Binder Recognition of a Longin Domain Protein from Hexamita inflata

The surface covered here combines a β-strand edge with a neighboring helical face, so a binder meets both exposed backbone and a broad nonpolar patch. The target is the FUZ/MON1/HPS1 first Longin domain-containing protein from Hexamita inflata, and the binder is a minibinder of 67 residues. Structures and changes in binding alike were computed, and none was confirmed by measurement.

Target sequence: MIHRLVYYLDTQKSPICDLSFTKDIVSDVGALMNTFKALQKFSAQTAHQNLVKTQFIKNQQTYSAVIFFKENQTALFVVSEATDAFEQKLQKVSEKMFNLKQNERIREEVVEVLKNELE
Starting binder sequence: NDEIIFIDLRDNLVKIIQRSKSEDKSEIVRRMKEVMEELREDFSENEPGRRIIRILRSLIREFELRN

Folding the sequences together gives this model.
Amino acid sequence: MIHRLVYYLDTQKSPICDLSFTKDIVSDVGALMNTFKALQKFSAQTAHQNLVKTQFIKNQQTYSAVIFFKENQTALFVVSEATDAFEQKLQKVSEKMFNLKQNERIREEVVEVLKNELE
Amino acid sequence: NDEIIFIDLRDNLVKIIQRSKSEDKSEIVRRMKEVMEELREDFSENEPGRRIIRILRSLIREFELRN
């Protein structure tokens, strides 16, 4: 289950879109993004990988953050559990998202990609 | 209530280092120090950031002492 999607450019402090699908679990997206920006940079430069997963606890519940990168674009998913099958679905979503044209309808287009791929 | 606790951060950093399999150990140490400095700029005044920095510093020392 996806709780939140944060789609952002690495060079900007504000996300392109920030979508919540369940009760808001993370109120300080900036702190979360900065932590994952550092992990993303290290993983890409050192291990040549465009995927980072980590687990965190909030309110005594465990969540997973699954992060995909391409160029200066990042998609951060907050999910309940990141199984390999679900991770592959999220990878497809991120790839389609990263190909979207940057315009004022980007949020609606991201929602449409999510509906089509996670249906 | 807003506190986020990363439970596998050290293990993830170790796995990234292990996957690199770089023969250039000085480059790995340099990258670890760069990540640590970026986190210090962003998180020096909050507890999750200080914890991440402590983990990175510990890993850098362990890596340097082995070689």

On the target, the strand spans K53 to I57 and continues into K58. Beside it lie helical residues L32, T35, F36 and L39, followed by F42 and the polar stretch around Q45 and Q49. In the starting model, the binder's first loop ran along the strand: I5 and I7 paired with it through their backbones, while I4 and F6 pointed nonpolar side chains at the target. Binder helices 1 and 2 covered L39 and F42, and helix 3 reached T35. This starting design was the first incumbent, the running best against which candidates were compared.

1. The candidate N1F/L9E/M32H was predicted to impair binding, and the incumbent was retained. Binder N1, in the first loop, had only grazed target K58 and N59. L9 in helix 1 had packed against L39, and M32 in helix 2 against F42. The new complex could not be placed reliably, so its contacts are unknown. A plausible reason is that E9 brought charge to a nonpolar contact, though the three mutations cannot be separated.

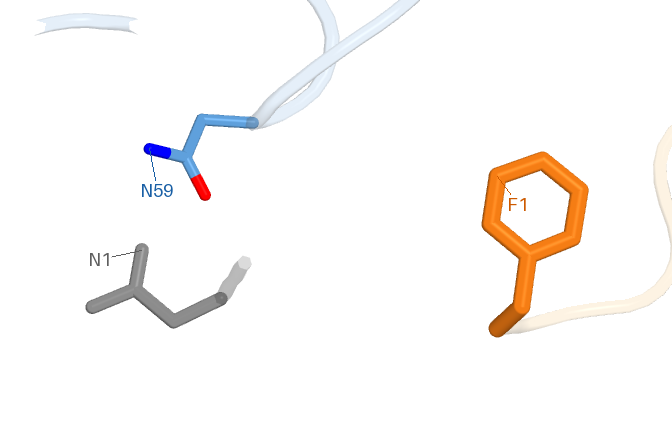
N1F beside target N59, with the old side chain gray, the new one orange and the target residue blue, shown on the earlier design's pose. Dashes in these pictures mark polar contacts in a single prediction; the description keeps to bonds found in a majority of the models.

2. F6E/S20Y was expected to reduce affinity, so the starting design remained the incumbent. Binder F6, in the first loop, had packed among target L32, T35, F36, T54 and F56; S20, in the loop after helix 1, had only brushed T46. No trustworthy arrangement emerged for the candidate. The likely problem was a negative charge in E6 where an aromatic ring had met a largely nonpolar pocket, but S20Y may have contributed.

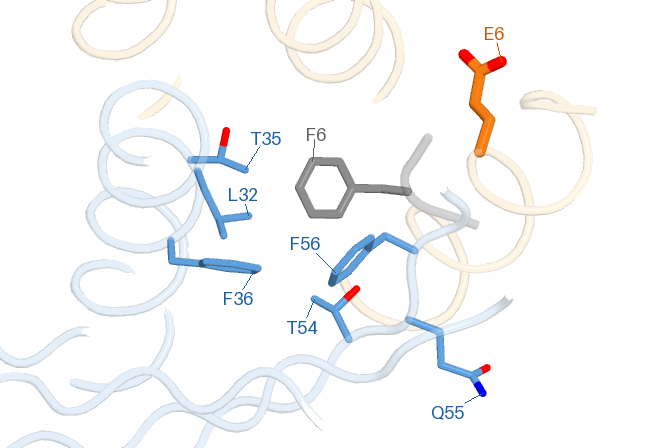
F6E among target L32, T35, F36, T54, Q55 and F56, shown on the earlier design's pose.

3. I4V/D8G left predicted binding essentially unchanged, and the incumbent stayed in place. In the binder's first loop, I4 had packed on target V26 and F56; V4 instead met L32, F56 and K58. D8 had hydrogen-bonded through its side chain to T54 and to the backbone of Q55, contacts that G8 could not keep. The D2 salt bridge with K58 also disappeared, as did I16's packing on T46. The contacts do not explain why these losses cost so little.

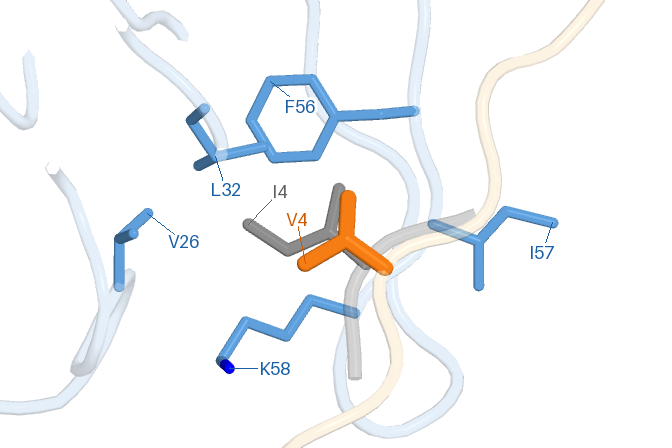
I4V near target V26, L32, F56, I57 and K58.

4. Predicted binding was weaker for I5V/L13H, which did not replace the incumbent. Binder I5, in the first loop, had paired backbone to backbone with target I57, while L13 in helix 1 had packed on L39 and F42. The candidate's interface could not be modelled with confidence. Histidine's greater polarity probably suited the L39 and F42 surface less well than leucine, although the effect of I5V was not isolated.

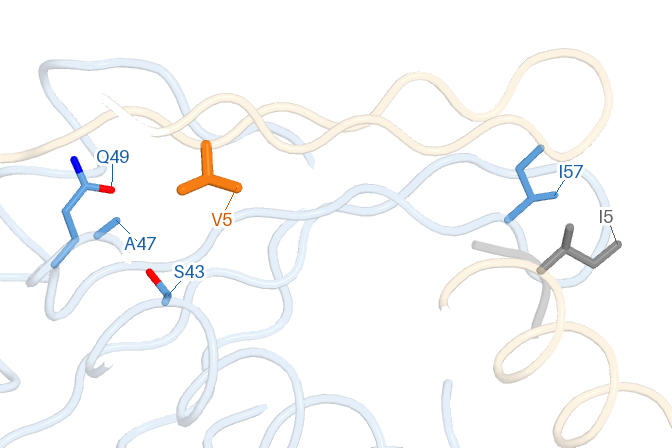
I5V shown on the earlier design's pose with target S43, A47, Q49 and I57.

5. E3D/N12Q performed about as well as the incumbent in silico and was not carried forward. Binder residue 3, in the first loop, lightly touched target I57 and K58 before and after the change. In helix 1, the N12 side chain had hydrogen-bonded to T54 and to the backbone of K53; Q12 packed on both residues without those bonds. I4 gained contacts with L32 and K58, and S20 bonded to the backbone of T46. These gains may have offset the lost polar contacts.

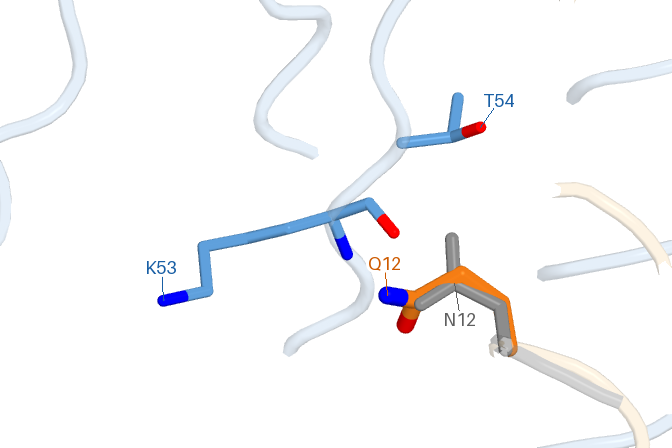
N12Q beside target K53 and T54.

6. D8E/I52N underperformed in silico, leaving the incumbent unchanged. Binder D8, at the end of the first loop, had bonded to target T54 and the backbone of Q55. I52 in helix 3 had packed on T35. The replacement contacts could not be established. One possible cause is the polar amide of N52 in place of a nonpolar side chain, but the longer E8 side chain changed at the same time.

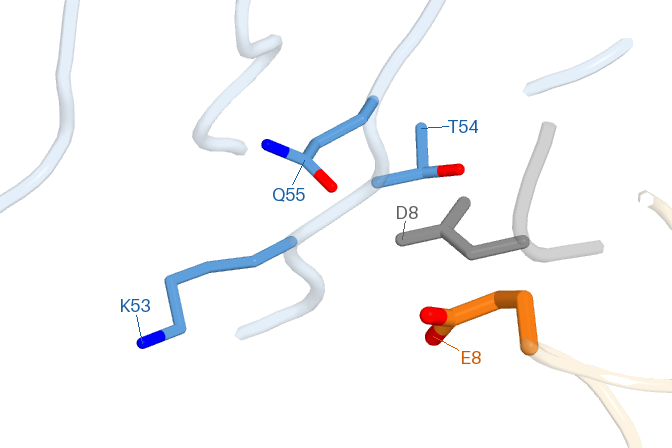
D8E near target K53, T54 and Q55, shown on the earlier design's pose.

7. The mutations F6L/R19P were predicted to impair binding, and the incumbent held its place. Binder F6 had filled the loop's contact with target L32, T35, F36, T54 and F56, while R19 near the end of helix 1 had hydrogen-bonded to Q49. The model did not settle on a credible interface. Leucine is nonpolar but lacks phenylalanine's aromatic ring, which may have weakened the fit; R19P prevents a firm attribution.

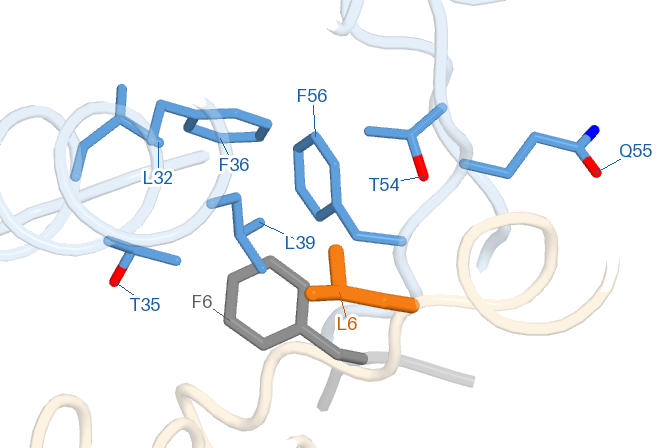
F6L near target L32, T35, F36, L39, T54, Q55 and F56.

8. D2W/I52D was expected to reduce affinity and was set aside in favor of the incumbent. Binder D2, near the start of the first loop, had hydrogen-bonded to target S27 and formed a salt bridge with K58. I52 in helix 3 had packed on T35. The candidate's contacts remained unresolved. Replacing nonpolar I52 with a charged aspartate was a likely burden, though the loss of D2's charge could also have mattered.

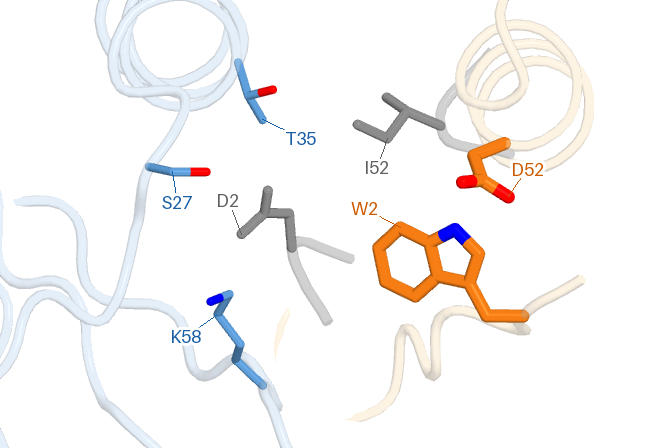
D2W and I52D near target S27, T35 and K58, shown on the earlier design's pose.

9. For E3D/F6V/L39H, predicted binding was weaker than for the incumbent, which was kept. Binder E3 had only skimmed target I57 and K58. F6 had packed across L32, T35, F36, T54 and F56, and L39 in helix 2 had touched target A38. No dependable set of new contacts was available. V6 is smaller than phenylalanine and has no aromatic ring, so it may have covered the pocket poorly; the other mutations leave that inference uncertain.

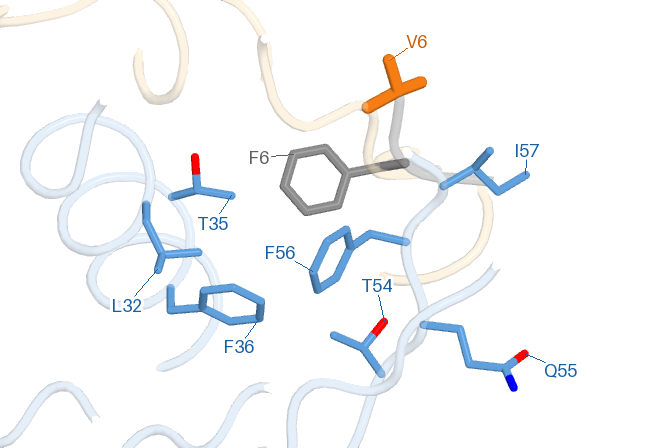
F6V among target L32, T35, F36, T54, Q55, F56 and I57.

10. E34Y/F43N produced no clear change in predicted binding, and the incumbent was retained. In binder helix 2, E34 had made no steady contact, whereas Y34 lightly touched target Q45. F43 had packed on target N34; N43 kept that packing and added a hydrogen bond. Elsewhere, F6 lost its contact with L32. The new polar contact may have compensated for the loss of F43's aromatic side chain.

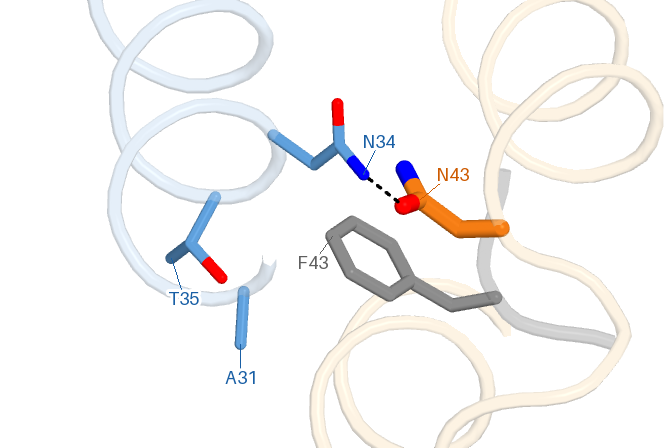
F43N beside target A31, N34 and T35.

11. N1F/I4L/R31I underperformed the incumbent in silico and was not adopted. Binder N1 had made slight contact with target K58 and N59, and I4 had packed on V26 and F56, both from the first loop. R31 in helix 2 had lightly touched Q45 and T46. The new interface was too uncertain to interpret. The known contacts do not identify which mutation caused the decline, particularly as I4L preserved a nonpolar side chain.

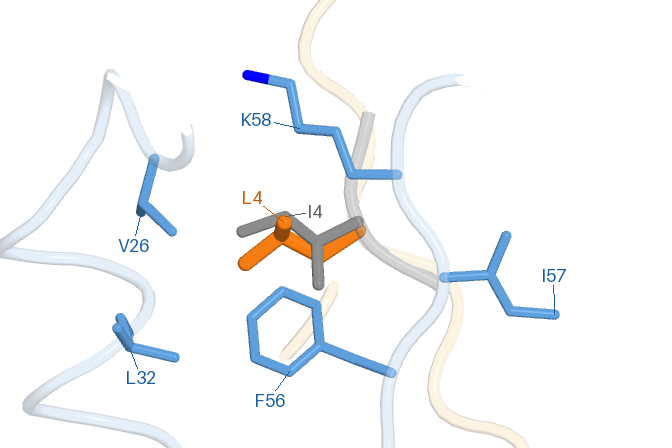
I4L near target V26, L32, F56, I57 and K58.

12. E34I/V35A was predicted to improve binding and became the new incumbent. Both residues sit in binder helix 2. Residue 34 made no steady contact before or after, while A35 kept V35's packing on target F42 and added Q45. I16 also gained Q49 and L51, and S20 gained A47. In exchange, F6 lost L32, N12 lost its bond to T54, and L13 lost L39. Alanine's smaller size may have eased the fit near F42, but E34I was not tested separately.

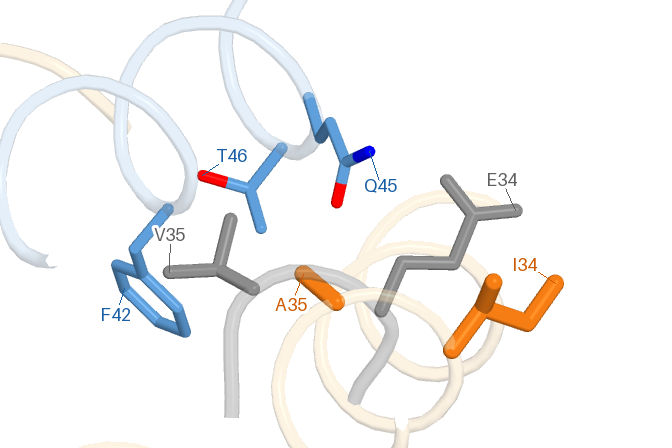
E34I and V35A near target F42, Q45 and T46, with the old binder laid onto the new pose.

13. I5K/S22D/I52A outperformed the incumbent in silico and took its place. Binder K5 preserved the backbone pairing with target I57, and residue 22, in the loop after helix 1, remained without steady contact. In helix 3, A52 only lightly touched T35 and L39, where I52 had packed. I4 gained K58, F43 gained L39, and N46 gained A31, but F6 lost T35, F36 and F56. These mixed changes do not clearly explain the improvement or assign it to one mutation.

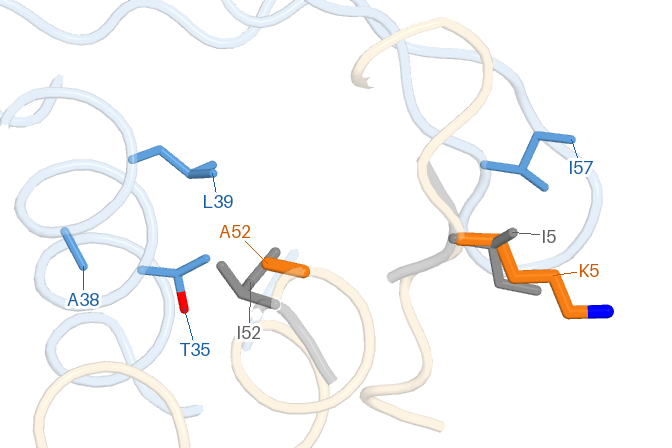
I5K and I52A near target T35, A38, L39 and I57.

14. I7V/D8N/M32F was predicted to bind far more weakly, so the incumbent from the preceding trial remained. Binder I7 had paired with the backbone of target Q55 and packed on Q55, F56 and I57. D8 had bonded to T54 and the backbone of Q55, while M32 in helix 2 had packed on F42 and T46. The candidate yielded no reliable view of replacement contacts. Its mutations were chemically modest, and the earlier contacts alone do not explain so large a decline.

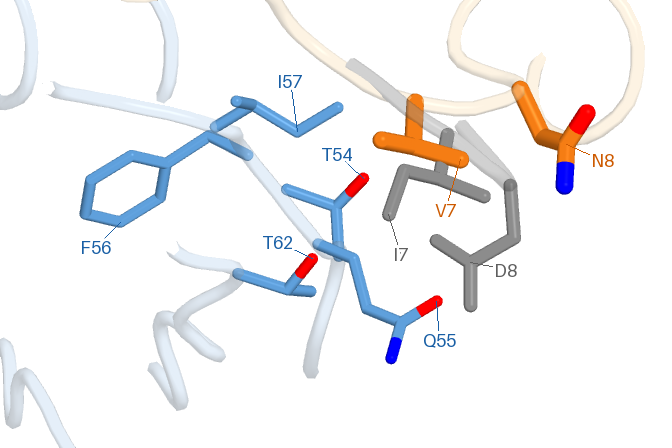
I7V and D8N near target T54, Q55, F56, I57 and T62.

15. E3D/I4F was expected to enhance affinity by a large margin and became the new incumbent. In the binder's first loop, D3 formed a backbone hydrogen bond to target K58, where E3 had only touched it. F4 packed on V26, L32 and F56, exchanging I4's K58 contact for L32. N1 gained a bond to K58 and F6 regained T35. Against these gains, D2 came near the like-charged D28, and P48, G49 and L56 lost contacts with T35 or L39. F4's larger aromatic side chain may have strengthened nonpolar packing, although E3D changed with it.

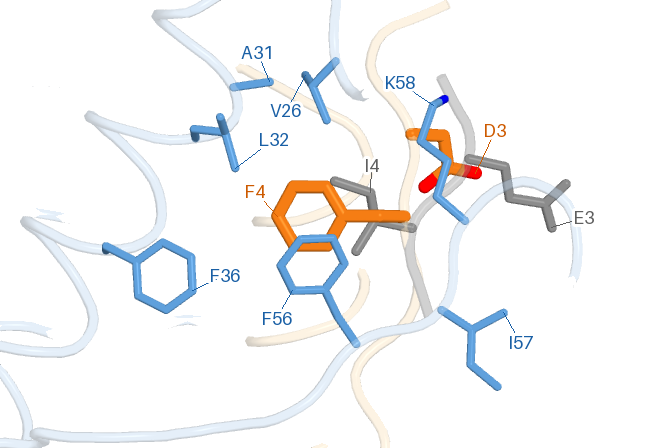
E3D and I4F near target V26, A31, L32, F36, F56, I57 and K58.

16. N12Q/I16F was predicted to impair binding, and the incumbent was retained. In binder helix 1, Q12 kept the bond to the backbone of target K53 and gained a bond to T54. F16 still packed on Q49 and L51 and added N50. F43 and P48 gained T35, and N46 bonded to D28. However, N1 and D3 lost their bonds to K58, while D2 moved out of its like-charge proximity to D28. The lost K58 bonds may have outweighed the local gains.

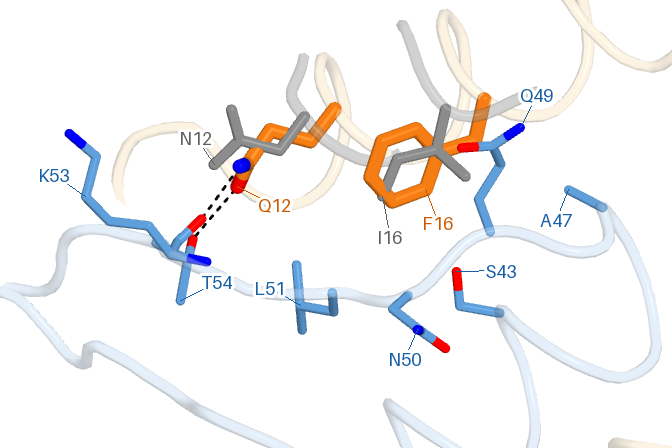
N12Q and I16F near target S43, A47, Q49, N50, L51, K53 and T54.

The overall best was E3D/I4F built on the two earlier accepted sets, E34I/V35A and I5K/S22D/I52A. It was predicted to bind far more strongly than the starting design.

Final binder sequence: NDDFKFIDLRDNLVKIIQRSKDEDKSEIVRRMKIAMEELREDFSENEPGRRAIRILRSLIREFELRN

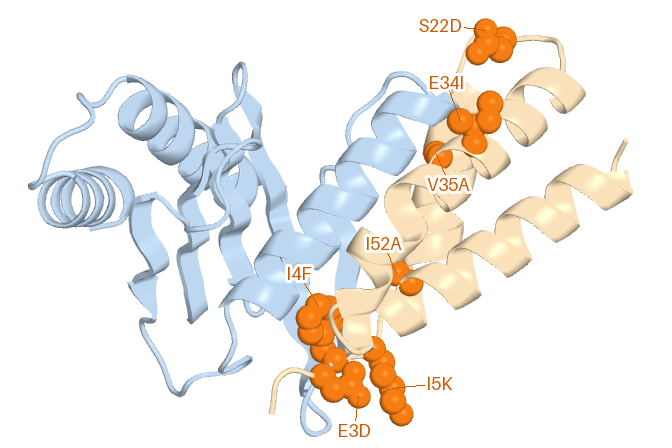
The whole final complex, with the target pale blue, the binder pale orange and the side chains that differ from the start shown as orange spheres.

What this target wants from a binder, according to the predictions, is a first loop that follows the strand while filling the adjacent nonpolar surface. Position 4 favors a large nonpolar side chain, with phenylalanine in the best design. Position 6 favors phenylalanine: glutamate, leucine and valine all appeared in weaker candidates, though never alone. Positions 5 and 7 provide backbone pairing with I57 and Q55. Lysine is acceptable at 5, while isoleucine at 7 also packs on the strand. N1 and D3 can anchor K58, but E3D was not beneficial in every combination.

Around target L39 and F42, the predictions favor nonpolar side chains at 9, 13, 32 and 39, and a small alanine at 35. Charged or more polar replacements at the first four accompanied weaker predictions, as did phenylalanine at 32. Alanine at 52 is preferable to asparagine or aspartate on present evidence. Isoleucine at 16 also remains the safer choice, since phenylalanine added contact without an overall gain.

Polar positions need more caution. D8 reaches T54 and the Q55 backbone, yet glycine was tolerated once. Asparagine at 12 can bond to the K53 backbone; glutamine brought no advantage in either combination. Designs should avoid placing charge against the nonpolar patch, sacrificing the K58 anchors for local packing, or assuming that more contacts mean stronger binding. The closeness of binder D2 to target D28 remains a possible weakness.